The target is ADP-ribosylation/crystallin J1, a bacterial protein.

Target sequence: MTAIRPKTTVLYRPIGRKELDLIAESGFLAFPPRLPGQPIFYPVLNESYATQIARDWNTNDAASGFVGFVTRFRVRSAFLARYEVKTVGGSAHQEYWIPAEDLDEFNQNLDGPIEVIAEFLPRGRSA

Starting minibinder sequence: MDEREERVERELRERYGDRILLPIDYNPDNGEDPPPSPETARRALEFYAERKGYDLSNVVDVVEEDGIYYLIIR

The two are predicted to dock like this:
């Protein structure tokens, strides 16, 4: 239970090498802007959901550098109250849909650094 | 604008006229997000269009071409 701090929500995001490098350039304080044709930023509520994507999708994705990371971060809950939780697919895979134009404000509502909590490499490959 | 986008836009304009097209590009070469299912892509595109002030009652189709999704409004 937080004692005297504003309420925050823990969220996760699976990423590859390119996004991680940009996050690192920010000092682990911000997600990078969306690229053209990417109108939505997708933070997820479930660590297992982010892990599934990072392990199974990002490791097979050339744009990600064939590596997946799970990031964990806190967002002020008052900011998130403006958005609905979306359930996608057949299981309870929950995420937010944050419009790209809102991402700068999303970053301003991060409480603390973005943490890398897991790394995955493709099966049968070593560094 | 690349040649793919120009060709797709021309073909869609021939079919639907000069309607507003709102692309969502889930091509892996443009980012690190997995591609959505077609149903999720439609939901996401309509979500974004509504926030931009488009009237979703006029949507006639969502079309995917070469990894780019388009919203067709009459």

All structures and binding effects described here are computed predictions, not experimental measurements.

Engineered into the starting design, G31H/P34I is predicted to loosen binding greatly. Binder G31 and P34 lie in a loop, where G31 only grazes the target and P34 rests against target I53 and W57. The variant cannot be placed reliably on the target. Glycine permits unusual backbone angles and proline restricts them, so either replacement may reshape the loop. The starting design remains the current lead.

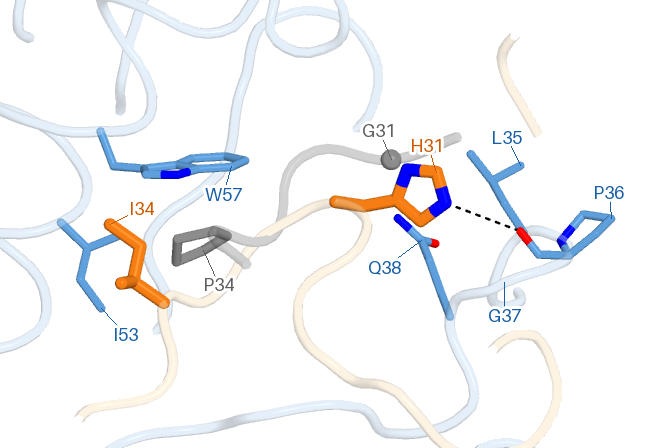
G31H/P34I near target L35, Q38, I53 and W57, with old side chains in gray, new ones in orange and target residues in blue. Here and below, any dashes link polar atoms that lie close in one sampled model; only those that persist from model to model count as bonds in the text.

The binder with D33W/K52F is a much weaker predicted hit than the current lead. Binder loop residue D33 forms salt bridges with target R13 and R34, while K52, in helix 2, skims target E101. The variant's binding mode is unresolved. Tryptophan cannot offset the arginines' charge, a plausible cost, although K52F may also contribute.

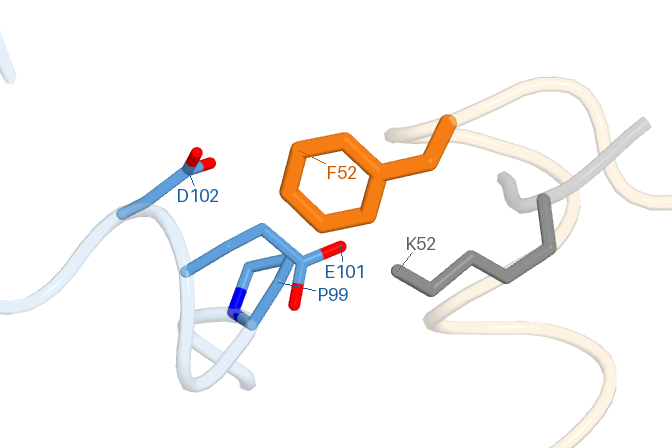
K52F near target P99, E101 and D102.

The P23W/F47L variant is modelled as by far the weaker binder relative to the current lead, and its placement is uncertain. Binder P23, in strand 1, has no lasting target contact, but F47, in helix 2, lies against target I40, W97 and P99. Leucine may cover this hydrophobic patch less well, or the bulky tryptophan may disturb the binder's fold.

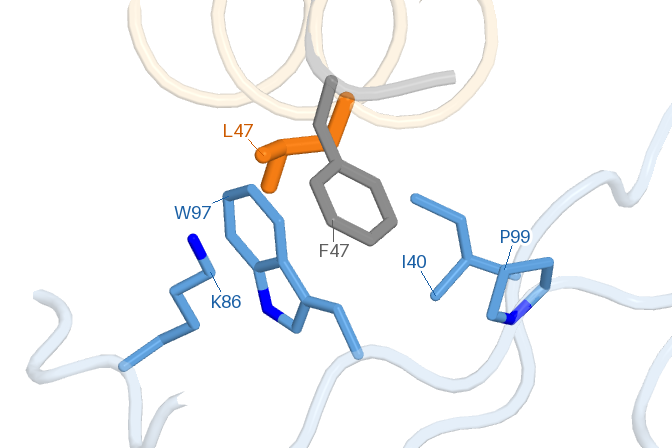
F47L near target I40, K86, W97 and P99.

The computed outcome of I24V/P34A is a loss of binding, though a less severe one. Binder I24, in strand 1, makes no persistent contact, whereas alanine at 34 removes the ring that meets target I53 and W57. No dependable complex emerges, so blaming the lost proline is only an inference.

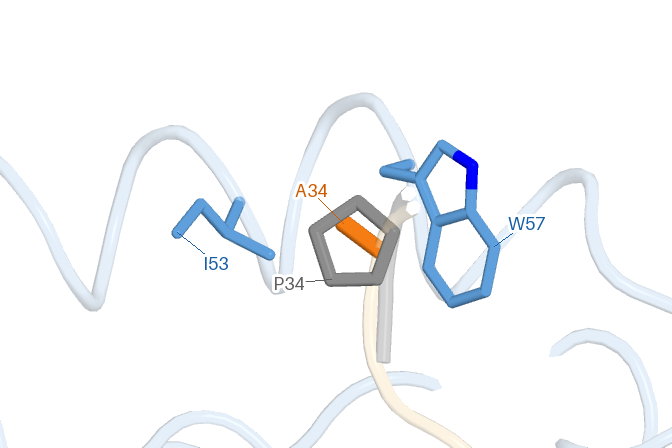
P34A near target I53 and W57.

Given I24F/D25Q, the variant is expected to roughly equal the current lead in binding. In binder strand 1, F24 has no more lasting contact than I24 did, and Q25 settles against target G37, which D25 only brushed. The closer contact brings no evident benefit, and neither replacement is kept.

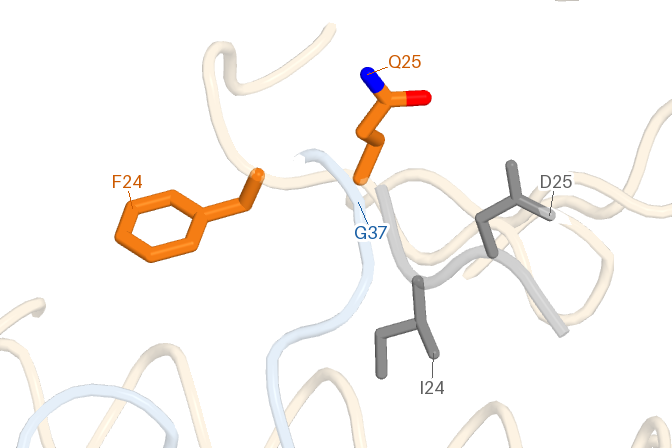
I24F/D25Q near target G37.

For Y48F/K52A, both in binder helix 2, the prediction is strongly affinity-reducing. Y48 leans on target P39 and hydrogen-bonds to target E101, which K52 also approaches. The variant has no well-defined position on the target. It lacks both the hydroxyl and the positive charge, which suggests that E101 needs a polar partner.

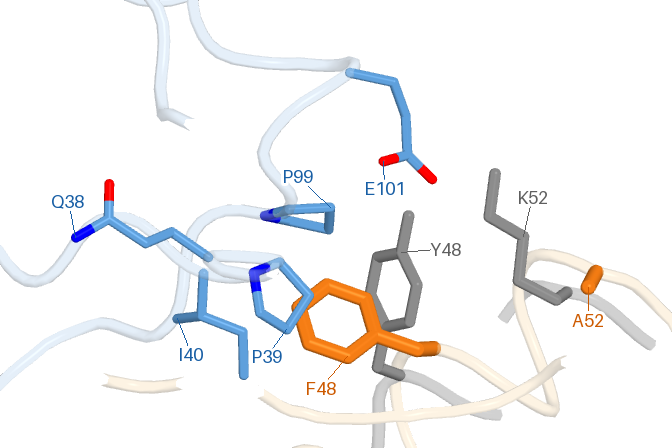
Y48F/K52A near target P39, I40 and E101.

Introduced into the current lead, A44S/F47P is predicted to weaken binding sharply, leaving the complex ill-defined. In binder helix 2, A44 contacts target W97 and F47 spans target I40, W97 and P99. Serine brings polarity to this greasy surface, while proline removes the aromatic ring and probably distorts the helix.

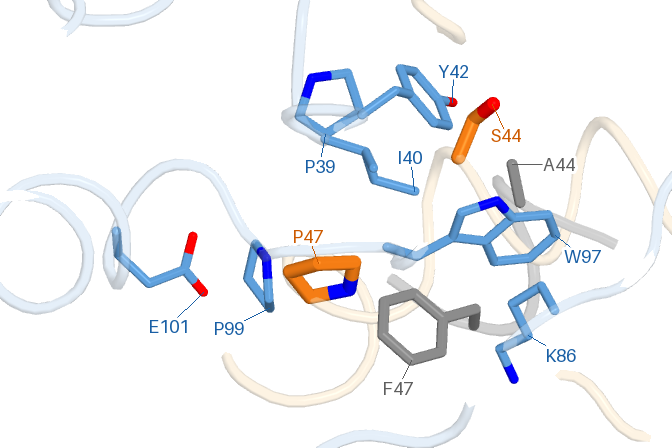
A44S/F47P near target I40, Y42, W97 and P99.

With R43W/Y48F, the binder is a far weaker hit in the model. Binder R43, in helix 2, hydrogen-bonds to the backbone of target T87 and lies along target W97. Tryptophan may lack the reach and flexibility to do both, and F48 cannot hydrogen-bond to target E101. With no trustworthy structure for the pair, neither explanation is confirmed.

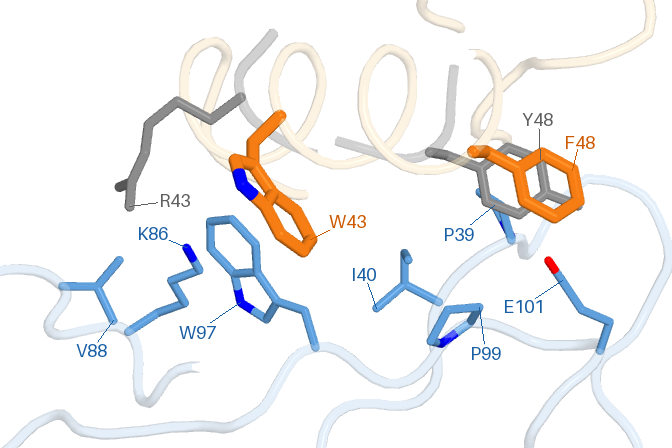
R43W/Y48F near target P39, V88, W97 and E101.

Built from the current lead, the D29H/F47M variant is predicted to be much the weaker binder and finds no clear binding mode. Binder loop residue D29 has no sustained target contact, which directs suspicion toward F47M. Methionine is hydrophobic but offers target I40, W97 and P99 no flat, rigid face. An indirect effect of D29H remains possible.

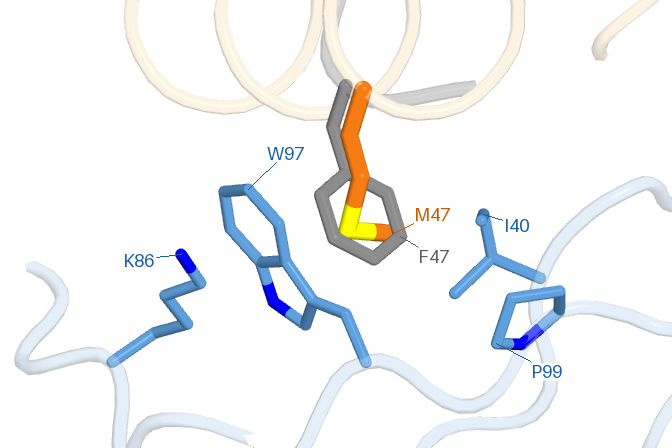
F47M near target I40, W97 and P99.

The modelled outcome of F47V/R51I is a large loss of binding, with no reliable placement. Binder R51, in helix 2, rests on target P99 and forms a salt bridge with target D102. Isoleucine cannot pair with that acid, valine is much smaller than F47, and both β-branched residues suit a helix less well.

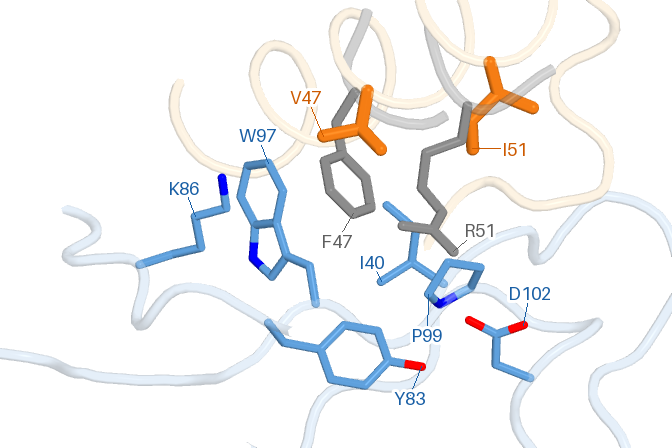
F47V/R51I near target I40, W97, P99 and D102.

Given F47P/R51E, the variant is expected to fall far short of the current lead. Proline again replaces the binder's ring at the hydrophobic patch, and glutamate puts a negative charge where R51 paired with target D102. Helix distortion and repulsion are both plausible, but the complex is too uncertain to distinguish them.

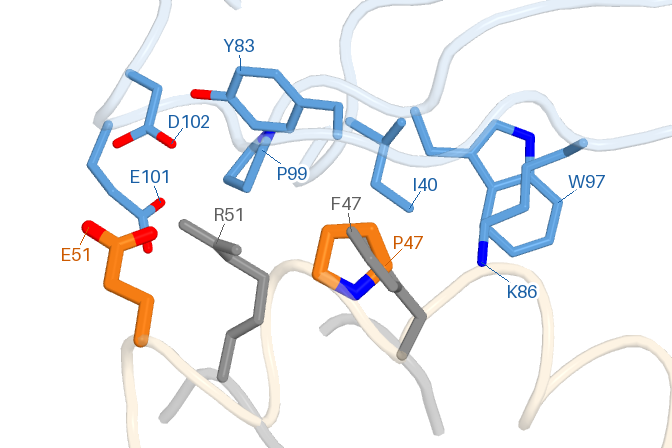
F47P/R51E near target W97, P99, E101 and D102.

For R51Y/K52H, the prediction is affinity-enhancing. Binder Y51 trades the salt bridge to target D102 for a hydrogen bond and lies against target P99, E101 and D102. Binder H52 hydrogen-bonds to E101, which K52 scarcely reached. Broader packing combined with polar pairing probably suits this acidic edge, although the two contributions are not separated. This variant becomes the current lead.

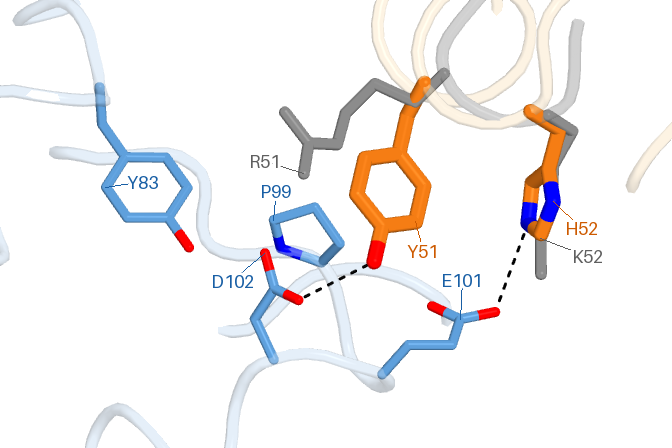
R51Y/K52H near target P99, E101 and D102.

Engineered into the new lead, F47L/Y51F is predicted to loosen binding greatly. Binder position 47 loses its ring against target I40, W97 and P99, and position 51 loses the hydroxyl available to target D102. The variant's orientation is undetermined. Since F47L also appeared in an earlier large loss, this says little about the hydroxyl alone.

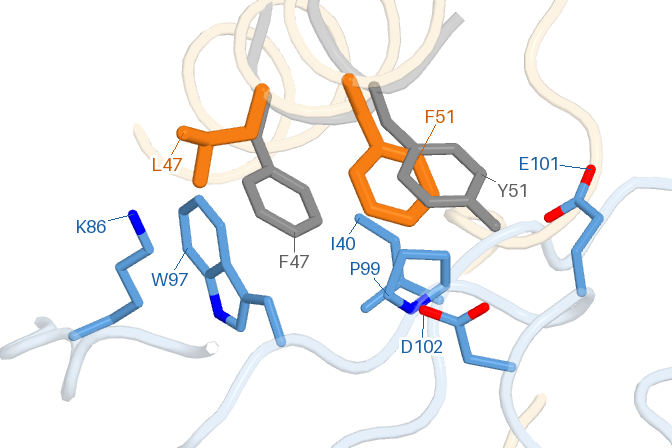
F47L/Y51F near target I40, W97, P99 and D102.

The binder with P35D/A44G is a much weaker predicted hit than the current lead and has no convincing fit to the target. Binder loop residue P35 sits against target W57, and A44 against target W97. Aspartate puts a charge beside one tryptophan, while glycine withdraws a methyl group from the other and may destabilize helix 2.

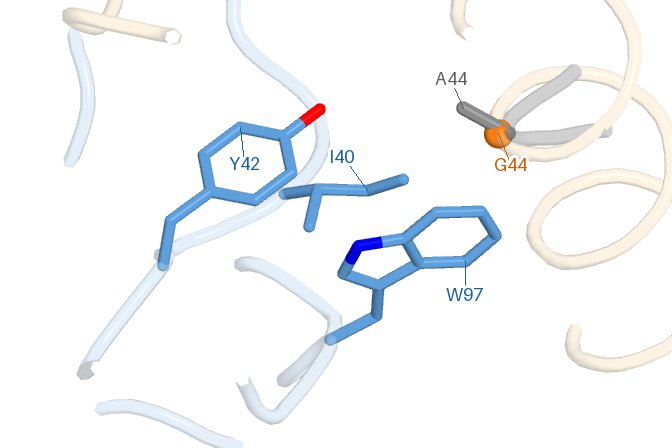
A44G near target I40, Y42 and W97.

The A44V/I73L variant, built from the current lead, is modelled as the stronger binder. Binder V44 keeps the contact with target W97 and offers more nonpolar surface than alanine. Position 73, in binder strand 3, has no regular target contact with either residue. Better filling beside W97 is the likelier explanation, but it is not isolated. Both replacements are carried forward.

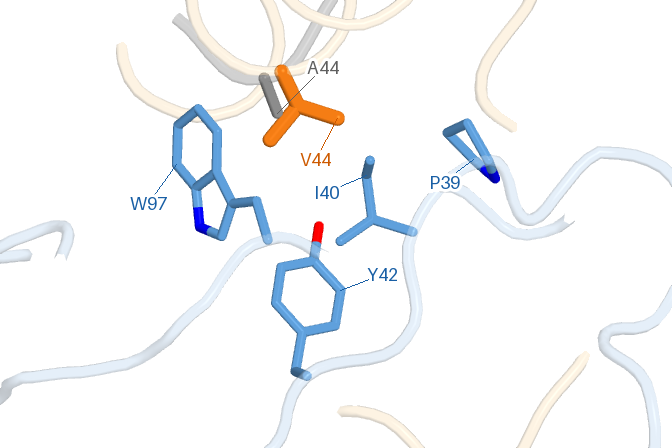
A44V near target P39, I40, Y42 and W97.

The computed outcome of P34A/V44I is a large loss of binding, and the variant cannot be positioned with confidence. The binder again loses the proline against target I53 and W57, and isoleucine may overfill the space beside target W97. Because P34A accompanied an earlier loss, a size limit at 44 remains tentative.

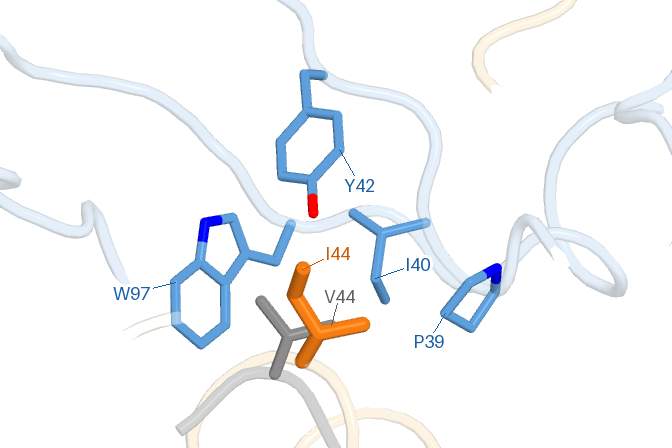
V44I near target P39, I40, Y42 and W97.

Given H52K/V62F, the variant is expected to surpass the current lead. The restored binder K52 now forms a salt bridge with target E101 in place of histidine's hydrogen bond, and binder V44 gains contact with target I40. Position 62, in binder strand 2, has no persistent target contact before or after. Charge pairing may explain the gain, but the same lysine hardly reached E101 in the starting design, so its surroundings appear to matter. This variant becomes the current lead.

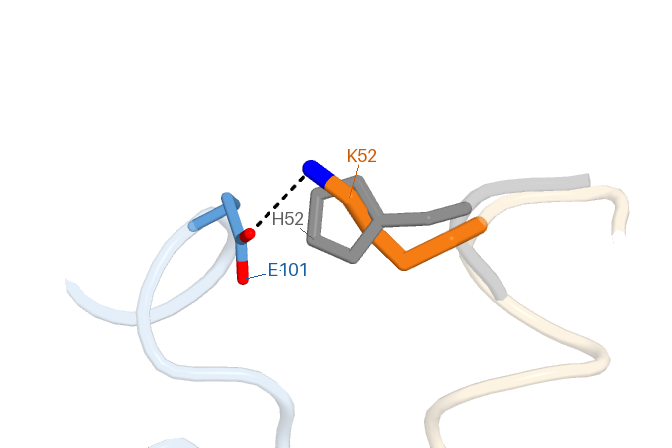
H52K near target E101.

For N30G/V63A, the prediction is affinity-reducing. In the current lead, binder loop residue N30 hydrogen-bonds to target K18 and rests on target L35, whereas G30 merely grazes target A63. Binder E32 also loses its contact with target G16 and its hydrogen bonds to the G16 and K18 backbone, though binder D33 gains contact with target Y42. Binder position 63, in strand 2, has no lasting contact either way, so N30 probably helps seat the loop.

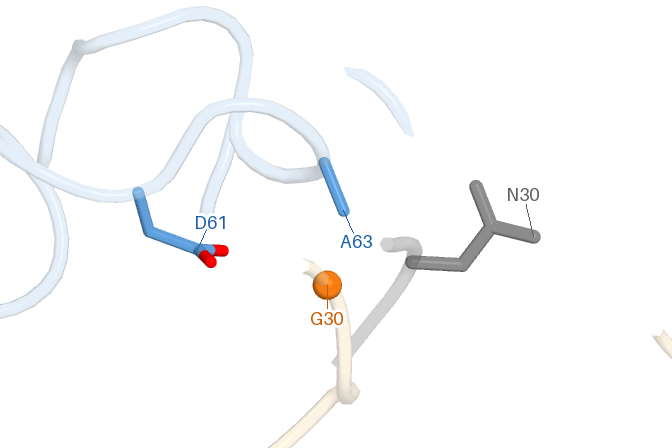
N30G near target D61 and A63.

Introduced into the current lead, E32Y/Y48S is predicted to weaken binding. Binder E32, despite the nearby like charge of target E19, hydrogen-bonds to the backbone of target G16, K18 and E19. Y32 gives up these bonds and lies against target E19, R34 and L35. Binder S48 still touches target P39 but no longer reaches E101, and binder Y51 loses its packing on target D102. New contacts of binder D33 with target Y42 and binder F47 with target K86 apparently do not compensate.

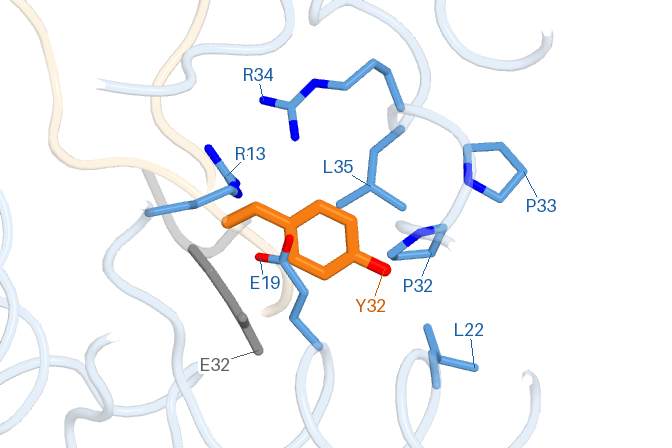
E32Y near target E19, R34 and L35.

The best design overall is the lead produced by H52K/V62F, which differs from the start by A44V/R51Y/V62F/I73L. Its predicted binding is far better than that of the starting design, and its interface is modelled with confidence.

Final sequence: MDEREERVERELRERYGDRILLPIDYNPDNGEDPPPSPETARRVLEFYAEYKGYDLSNVVDFVEEDGIYYLILR

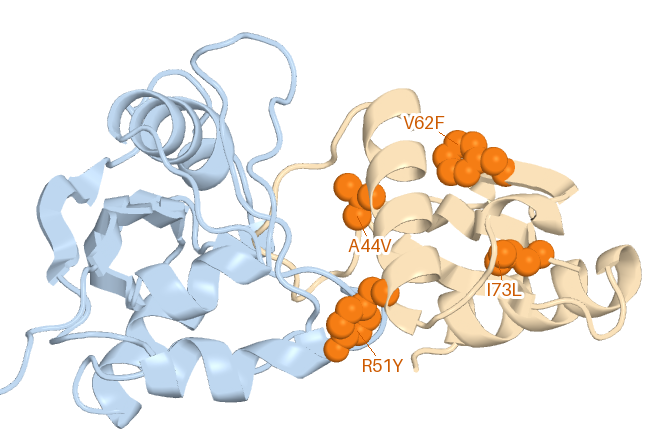
The whole final complex, with the target in pale blue, the binder in pale orange and side chains that differ from the start as orange spheres.

The predictions favor a binder that engages this target mainly through helix 2 and a loop, with strand 1 residues I24 and D25 adding contacts to target P39 and G37. In the helix, the hydrophobic patch of target I40, W97 and P99 is best served by phenylalanine at 47 and valine at 44, with R43 lying along W97 and bonding to the T87 backbone. The adjacent acids, target E101 and D102, favor hydrogen-bond donors and positive charge, supplied by binder Y48, Y51 and K52.

In the loop, the predictions favor binder N30 against target K18 and L35, an acid at 32 to accept hydrogen bonds from the target backbone, and an acid at 33 for target R13 and R34. Prolines at 34 and 35 cover target W57, with P34 also meeting I53.

The changes to avoid are nonaromatic residues at binder position 47, proline or glycine in helix 2, negative charge facing target D102, removal of the loop prolines, and loss of the polar side chains at 30, 32, 33 and 48. Every variant carried paired replacements, so these preferences are inferred from combinations and are not established for any single position.